# Nanobody variants against a DUF6985 domain-containing protein

A glutamate midway along a helix marked the centre of the binding site on this target, a DUF6985 domain-containing protein from Lachnospiraceae. Aspartates lay toward one end of the helix, a valine and a threonine toward the other, and the N-terminal strand ran alongside.

Target sequence: MNKIKMNIWGRDFDLPVMIKQFKGKEITDVQKDAVEKFVTCEKVVNEVKDDVEKYVIKNGLKDTGMDSVDNIFKYVIPKTISVPKAKKRVVAIMCNFKFDMEHGLAIVFEDEKLKKIGPQDIVL

Starting nanobody (VHH): QLQLVESGGGLVQAGGSMRLSCAASGSVSGYVFGWHRQAPGKQRELVAAIFSRGTNYDDSVKGRFTISRDNTKNTVYLQMNSLKVEDTAVYYCARWTILNSLSQYWGQGTQVTVSS

This is the structural model for those sequences.
């Protein structure tokens, strides 16, 4: 199983890479390029911490009476890296999310830039 | 174990050029390589990477630095032109693999000092 090692927000992770493959079709060159480039994106991933914290506050933490994140890993735990089939290079970090354990959280990068944060089902 | 040995660093005047080499004890073909640097008091930063198809550069070195590889010599290079004092750092070569083994290997580094 392919994995990417990355230090995310001060903690080391060894994340399995799940490349979406449709029946009878090979992994595309865009997907391969996406994985290769993502290996070098530790800085980009770390730079989105504030955006993820804002999502955590809006989508759960505010309902507990708290308005700031003291330790992001109380709420968000990176688990896997997903690489959907797309025209552009798309990579998502799939996370457990304290306030929605069923749908989780996905941090979606397109062309090595943050695109969207939402439930994991936003990643096709 | 794979070994990566950097060489080619030294003292150079601002505006000058220098080529760093990263000699690998095994194949460089089919792997992602990167050059990182760490200046005194700063965090290590990626400045250039070479992929199966293409390269990428940090904005601070784009147009001045070129990463390349020679598969027959198992060597990765960093050509540095128009050097600036702010390019002064220890430069490290690194290899990543995505398939079969998730190993990240680093060299010991080579010092580049750019004087004004």
């Amino acid at each position: 199983m392919n994995k990417i090692k990355m230090n995310i927000w001060g903690r080391d992770f060894d994340l399995p890479v799940m490349i979406k493959q449709f029946k009878g079709k090979e992994i595309t060159d865009v997907q391969k390029d996406a994985v290769e480039k993502f290996v070098t994106c530790e800085k980009v991933v770390n730079e989105v911490k504030d955006d993820v914290e804002k999502y955590v506050i809006k989508n759960g933490l505010k309902d507990t009476g708290m308005d700031s994140v003291d330790n992001i890993f109380k709420y968000v735990i990176p688990k896997t890296i997903s690489v959907p089939k797309a025209k552009k290079r798309v990579v998502a970090i799939m996370c457990n999310f304290k306030f929605d354990m069923e749908h989780g959280l996905a941090i979606v990068f397109e062309d090595e830039k943050l695109k969207k944060i939402g439930p994991q089902d936003i990643v096709l | 174990q794979l070994q990566l040995v950097e060489s080619g660093g030294g003292l150079v005047q601002a505006g000058g050029s220098m080529r760093l080499s990263c000699a690998a004890s095994g194949s460089v073909s089919g792997y992602v390589f990167g050059w990182h640097r760490q200046a005194p008091g700063k965090q290590r930063e990626l400045v250039a990477a070479i992929f199966s198809r293409g390269t990428n550069y940090d904005d601070s070195v784009k147009g001045r630095f070129t990463i390349s590889r020679d598969n027959t010599k198992n060597t990765v290079y960093l050509q540095m032109n128009s050097l600036k004092v702010e390019d002064t750092a220890v430069y490290y070569c690194a290899r990543w693999t995505i398939l079969n083994s998730l190993s990240q290997y680093w060299g010991q580094g080579t010092q580049v000092t750019v004087s004004s």

Residues are numbered sequentially along each chain, not by an antibody scheme. All structures and outcomes here reflect how a structure prediction model saw the interface, and none was measured in a lab.

In the starting complex, that glutamate, target E36, accepted hydrogen bonds from binder S52 and lay against binder V32, F51 and I98. CDR2 followed the helix, CDR3 reached across to target N2 and K3, and framework residue L46 rested on target T40. Each trial was compared with the reference, the best design up to that point, beginning with the starting nanobody. Every replacement was made in the binder.

## Trial 1: F51S+S52T+L99H

In CDR2, F51 lay against target E36, K37 and T40, and S52 hydrogen-bonded to E36. In CDR3, L99 only grazed target N2. Replacing all three ranked worse, and the start remained the reference. The model could not place the variant reliably. Losing the ring at 51 may have hurt, but the replacements were not tested separately.

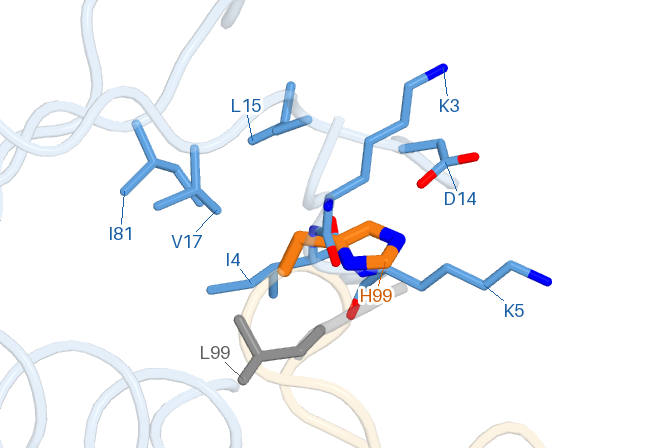
L99H laid onto the earlier pose near target K3, I4, K5 and V17, with the old side chain gray, the new one orange and target residues blue. Here and below, any dashes link polar atoms that lie close in one sampled model; a bond that most other predictions lack is treated as absent in the text.

## Trial 2: F51Y+L99F

F51, lying across target E36, K37 and T40, received a hydroxyl, while L99, at the edge of target N2, became aromatic. The pair ranked better and became the reference.

Y51 kept the old packing and added a hydrogen bond to target T40. F99 made a backbone hydrogen bond to target N2 and reached I19, I27, K32 and V35. The larger ring probably covered nonpolar surface that leucine had missed, though either replacement could have supplied the gain.

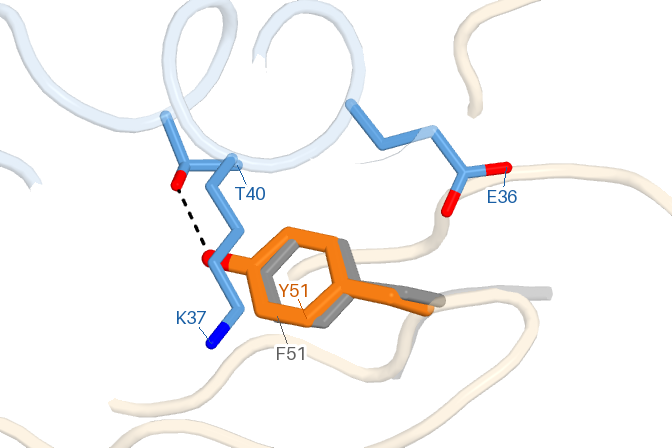
F51Y beside target E36, K37 and T40.

## Trial 3: R53K

R53 in CDR2 formed salt bridges with target D29 and D33, and lysine offered the same charge. By the model, this variant was far less likely to bind, so R53 stayed. No dependable pose emerged. Charge alone appeared insufficient, perhaps because arginine's broad guanidinium group can span neighbouring carboxylates more readily than lysine's single amine.

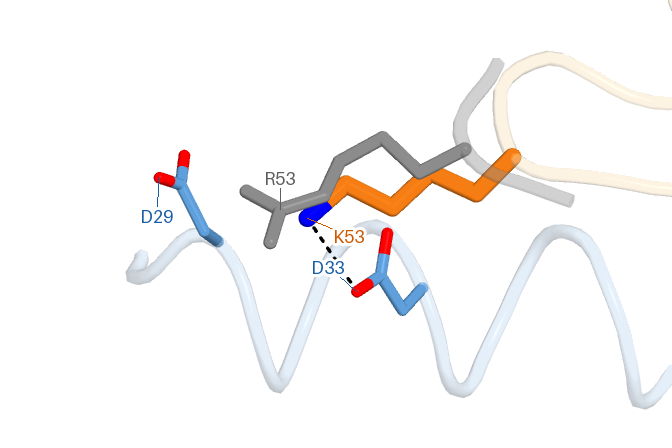
R53K with target D29 and D33.

## Trial 4: F99Y+S101T

Both replacements fell in CDR3, where F99 bonded to target N2 and sat among I19, I27, K32 and V35, and S101 brushed N2. The variant ranked far worse and was dropped. Its placement was uncertain. A tyrosine hydroxyl could be costly to bury in those largely nonpolar surroundings, although the branched threonine might also have disturbed the loop.

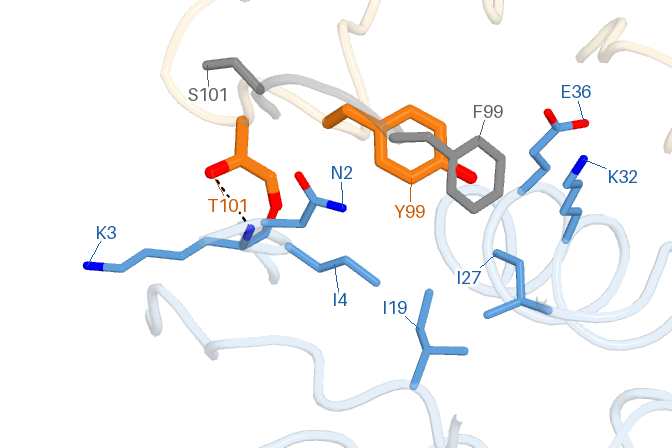
F99Y+S101T near target N2, I19, I27, K32 and E36.

## Trial 5: Y51G

Y51 covered target E36, K37 and T40 and hydrogen-bonded to T40. With glycine there, the design ranked far worse, leaving the reference unchanged. The model found no convincing pose. Glycine presumably left the helix uncovered and may also have loosened CDR2.

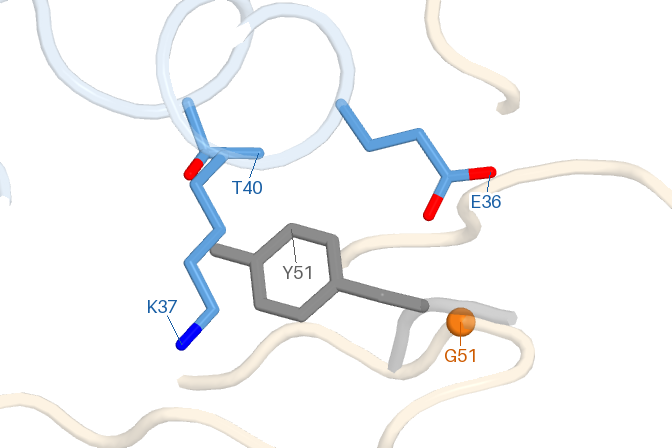
Y51G laid onto the earlier pose, with target E36, K37 and T40.

## Trial 6: Y51S

The same tyrosine, with its ring on target E36 and K37 and its bond to T40, gave way to a smaller hydroxyl-bearing residue. Serine ranked far worse, and Y51 was retained. No reliable contacts could be read, but a hydroxyl so close to the backbone seemed a poor substitute for the ring's reach and packing surface.

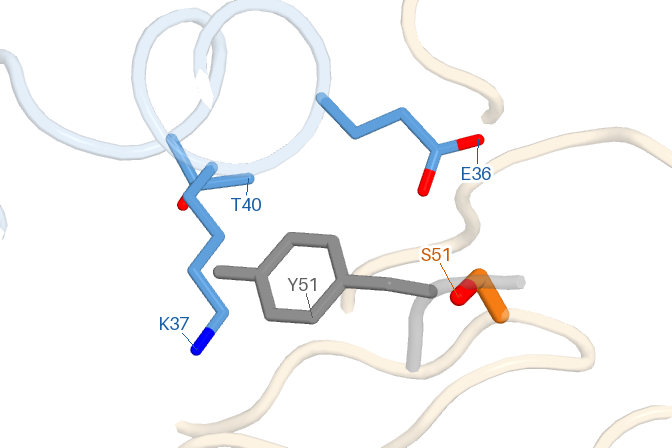
Y51S superimposed on the earlier pose beside target E36, K37 and T40.

## Trial 7: W96Y

W96, near the start of CDR3, rested on target V39. Tyrosine in its place ranked better and was carried forward.

Y96 touched both V39 and T40 on the target. Elsewhere, binder I98 gained contact with target E36, while binder F99 left target K32 and binder L102 left target I4. The narrower ring may have fitted this end of the helix more comfortably, letting the loop settle differently.

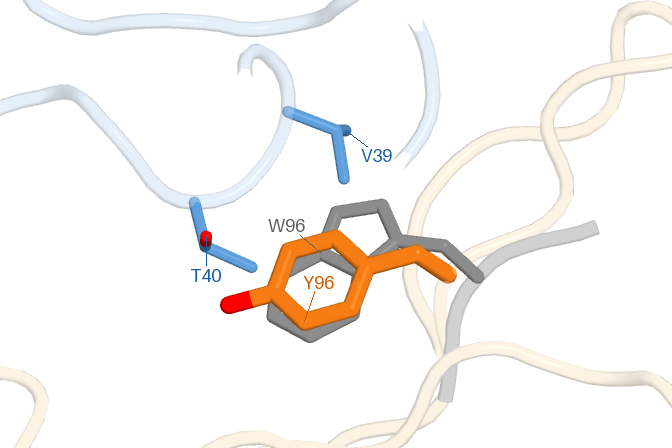
W96Y against target V39 and T40.

## Trial 8: Y51S+I98V

Two side chains were shortened: Y51, on target E36, K37 and T40, and I98 in CDR3, on target V35 and E36. The model rated the result far less likely to bind, and the reference stood. The pose was unresolved. Y51S had already been damaging alone, so this trial said little about valine at 98.

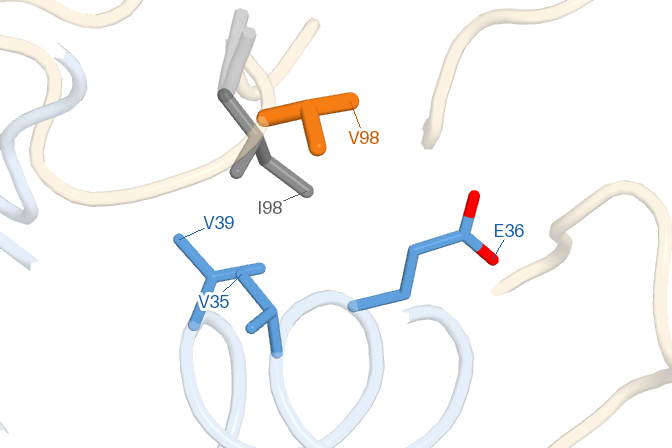
I98V laid onto the earlier pose, with target V35, E36 and V39.

## Trial 9: S52Y+Y96F+F99L

S52 hydrogen-bonded to target E36, Y96 lay on target V39 and T40, and F99 now held target N2 through packing and a backbone hydrogen bond. The triple replacement ranked far worse and was set aside. Without a trustworthy pose the cause stayed open: crowding at 52, the missing hydroxyl at 96 and the missing ring at 99 were all plausible.

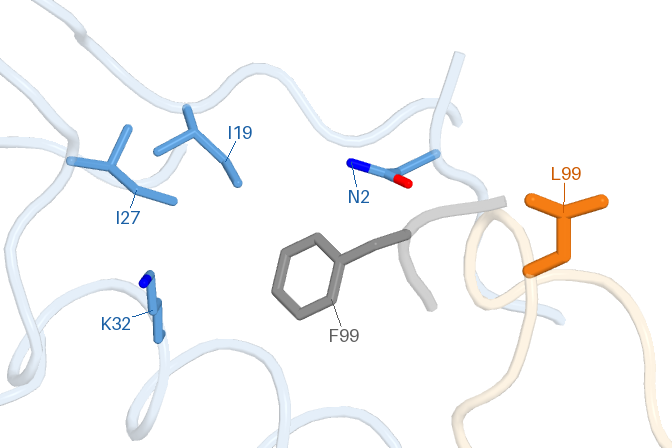
F99L overlaid on the earlier pose near target N2, I19, I27 and K32.

## Trial 10: Y51S+Y96F+N100E

Y51 and Y96 met the target helix on either side of T40, and N100 in CDR3 made a backbone hydrogen bond to target N2. This combination ranked far worse, so none of it was kept. The model could not settle on an interface. Serine at 51 could account for the drop, leaving the effects of Y96F and the new negative charge unknown.

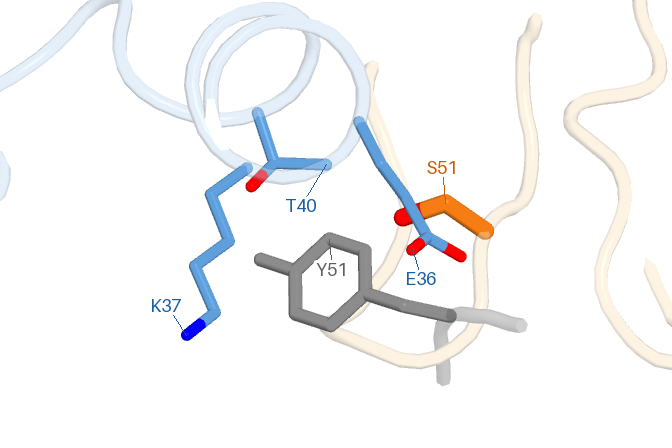
Y51S with target E36, K37 and T40.

## Trial 11: A49H

A49, at the start of CDR2, set its methyl group against target T40. Histidine made binding far less likely in the model's view, and alanine stayed. No secure pose was obtained. Binder L46, Y51 and Y96 also clustered around that threonine, so there was probably no room for an imidazole ring.

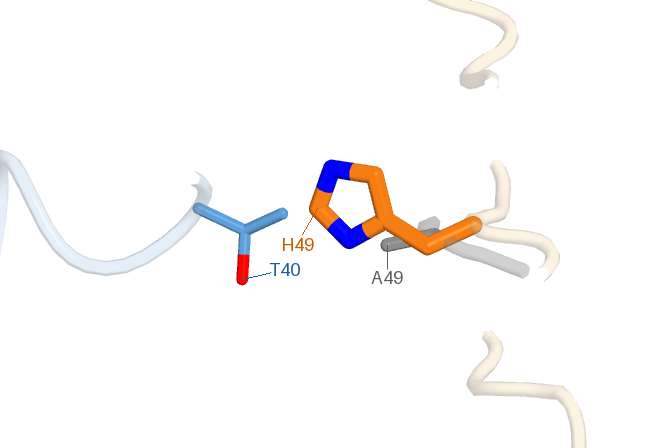
A49H next to target T40.

## Trial 12: T97G+L102N

In CDR3, T97 only skimmed target K3, and L102 had no consistent partner. Together the replacements ranked far better, giving a new reference.

N102 hydrogen-bonded to the backbone of target M1 and K3, while G97 made only glancing contact with target K3 and V39. Binder I98 traded target E36 for I4, binder F99 gained target K32 and E36, and binder A49 lost target T40. Glycine may have let the loop bend into a better fit, and asparagine's amide suited exposed backbone, but their shares of the gain could not be separated.

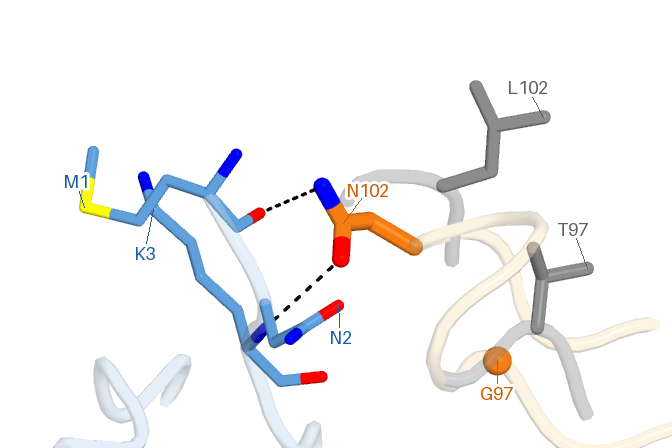
T97G+L102N beside target M1, N2 and K3.

## Trial 13: S52R+N102K+Q104W

S52 hydrogen-bonded to target E36, N102 bonded to the backbone of target M1 and K3, and Q104, late in CDR3, scarcely reached target K5. The variant ranked better, and all three replacements entered the reference.

R52 formed salt bridges with target D29, D33 and E36, lay along K32 and E36, and preserved the backbone hydrogen bond to E36. W104 covered target K5 and V39, whereas K102 had no lasting contact. Binder A49 regained target T40, and binder I98 lost target I4. Charge pairing on the helix and new aromatic packing plausibly outweighed the bonds surrendered at 102.

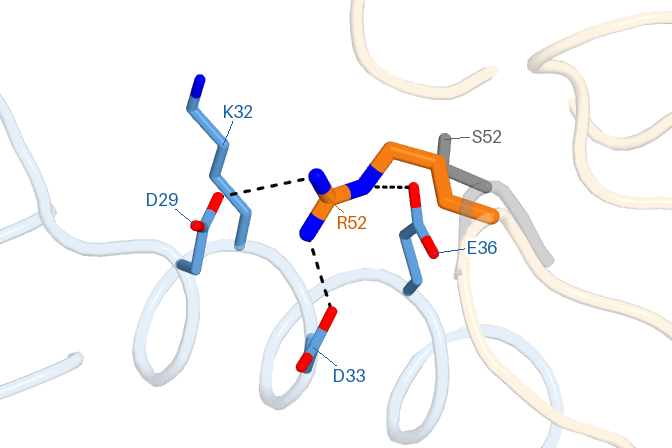
S52R among target D29, K32, D33 and E36.

## Trial 14: Y51S+R52D+R53K

These consecutive CDR2 residues ran along the target helix, with Y51 on E36, K37 and T40, both arginines paired with D29 and D33, and R52 also paired with E36. Replacing them ranked far worse, and the reference held. The variant had no reliable pose. Aspartate at 52 would be expected to repel the acidic patch, but the other two replacements had each been harmful alone.

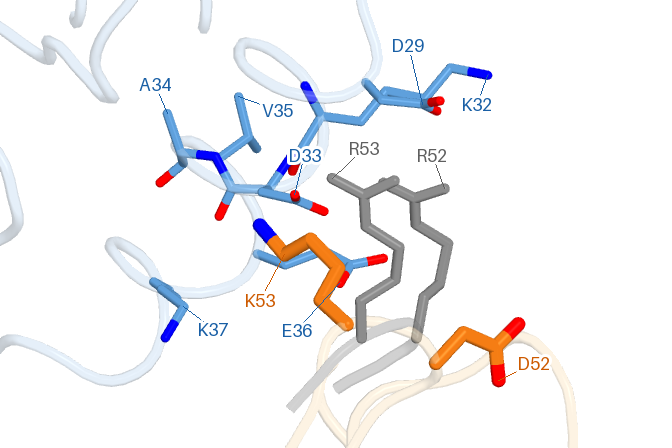
R52D+R53K laid onto the earlier pose, facing target D29, K32, D33, E36 and K37.

## Trial 15: Y96I+I98M

Y96 sat on target V39 and T40, and I98 on target N2 and V35. By the model, the new pair was far less likely to bind, and it was not adopted.

I96 kept only target T40, while M98 spread over target V35, E36 and V39. Binder F99 gained target I4 but lost I19 and its hydrogen bond to N2. Binder N100 packed against target K3 and bonded to it backbone to backbone, and binder A49 lost target T40. CDR3 seemed to have shifted into a less favorable arrangement despite its new contacts.

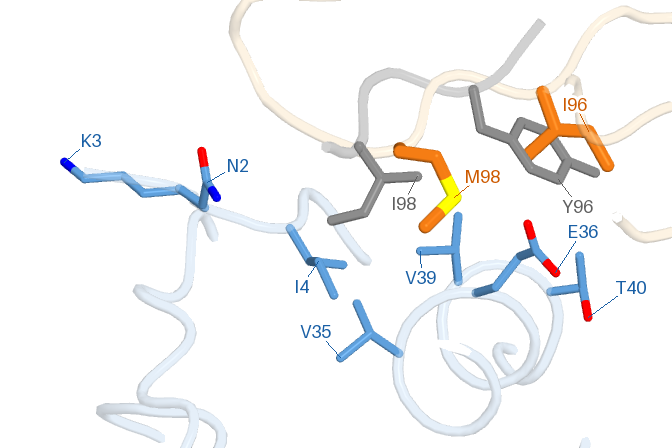
Y96I+I98M with target N2, V35, E36, V39 and T40.

## Trial 16: F99V+W104Y

F99 bonded to target N2 and nestled among N2, I19, K32, V35 and E36, while W104 spanned target K5 and V39. The smaller residues ranked far worse and were discarded.

V99 merely brushed target N2 and K3. Y104 stayed on target K5 and hydrogen-bonded to its backbone but no longer reached V39, and binder R52 lost its salt bridge to target D29. Vacating the space around position 99 was probably the larger cost, although this was not isolated.

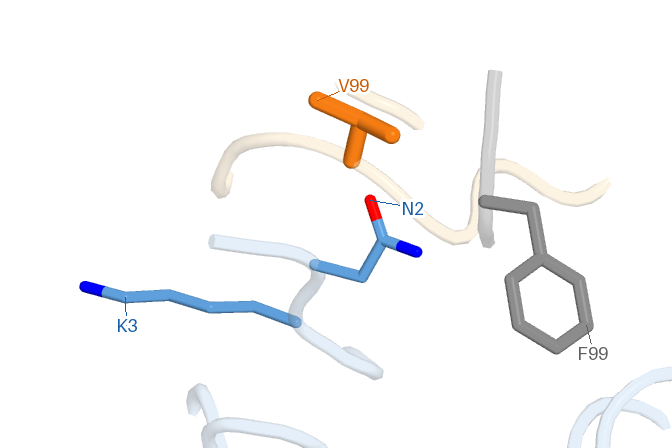
F99V near target N2 and K3, with the old binder laid onto the new pose.

## Trial 17: Y96A+F99L

Aliphatic residues replaced Y96, on target V39 and T40, and F99, lodged between target N2, I19 and the helix. The design ranked far worse, so both rings were kept.

A96 hardly reached target V39, and L99 touched only target N2. Binder I98 also came away from target N2 and V35, and binder W104 from target K5. One or both rings apparently helped to seat the rest of CDR3.

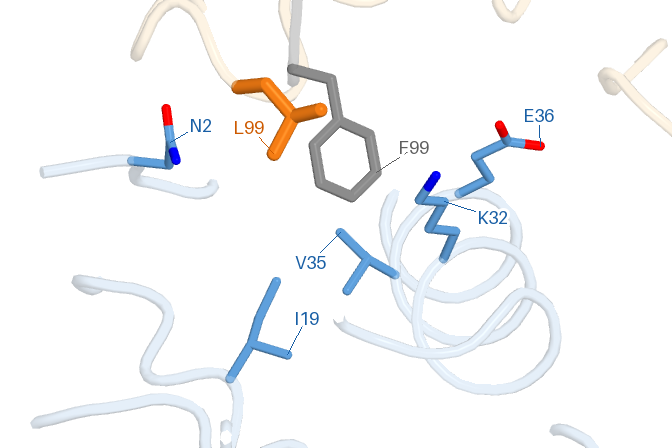
F99L with target N2, I19, K32, V35 and E36.

## Trial 18: Y51G

Y51 still lay across target E36, K37 and T40, with its hydrogen bond to T40, and glycine was now tested beside R52 and the remodelled CDR3. The model judged it far less likely to bind, and the reference was unchanged.

G51 retained only a trace of contact with target E36. Binder A49 and Y96 lost target T40, and binder I98 lost target V35. Binder N56 and W104 picked up target T40 and I4 respectively, and binder G97 formed a backbone bond with target K3. These rearrangements evidently could not make up for the tyrosine.

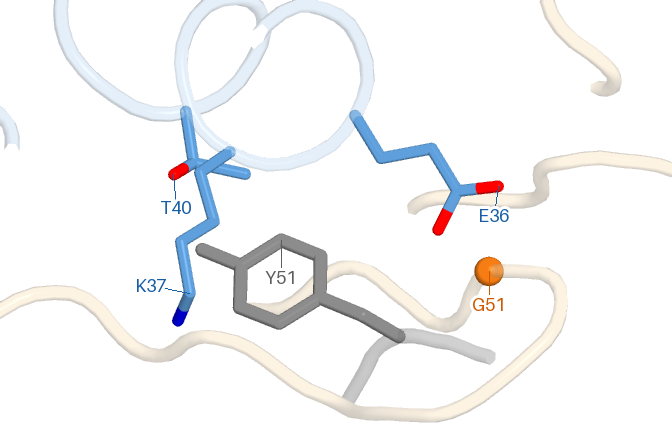
Y51G beside target E36, K37 and T40.

## The resulting design

The design from trial 13 was the best of the series and ranked far better than the start, with a confidently predicted interface. It carried F51Y+S52R+W96Y+T97G+L99F+L102K+Q104W. Among the unchanged binder residues, V32 and L46 still touched target E36 and T40 respectively, and D58 formed a salt bridge with target K43.

Final sequence: QLQLVESGGGLVQAGGSMRLSCAASGSVSGYVFGWHRQAPGKQRELVAAIYRRGTNYDDSVKGRFTISRDNTKNTVYLQMNSLKVEDTAVYYCARYGIFNSKSWYWGQGTQVTVSS

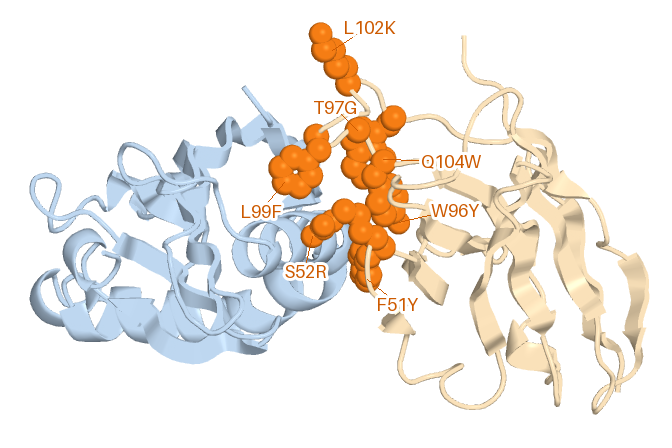
The whole final complex, with the target pale blue, the binder pale orange and side chains that differ from the start as orange spheres.

## What this target wants from a binder

The predictions favored a CDR2 matched to the target helix, with arginines at 52 and 53 facing acidic D29, D33 and E36, a tyrosine at 51 covering E36 to T40, and a small residue at 49 beside T40. Single replacements supported the choices at 49, 51 and 53, while R52 was only tested in combination.

In CDR3, they favored tyrosine over tryptophan at 96, against target V39 and T40. Combined replacements also pointed to phenylalanine at 99 between target I19 and the helix, isoleucine at 98 on V35, glycine at 97, and tryptophan at 104 across target K5 and V39. Position 102 needed no steady contact in the best design.

By these predictions, the clearest things to avoid were glycine or serine at 51, lysine at 53 and a bulky residue such as histidine at 49. Every variant that gave up Y96 or F99 also ranked far worse, even with similar side chains, though always alongside other replacements.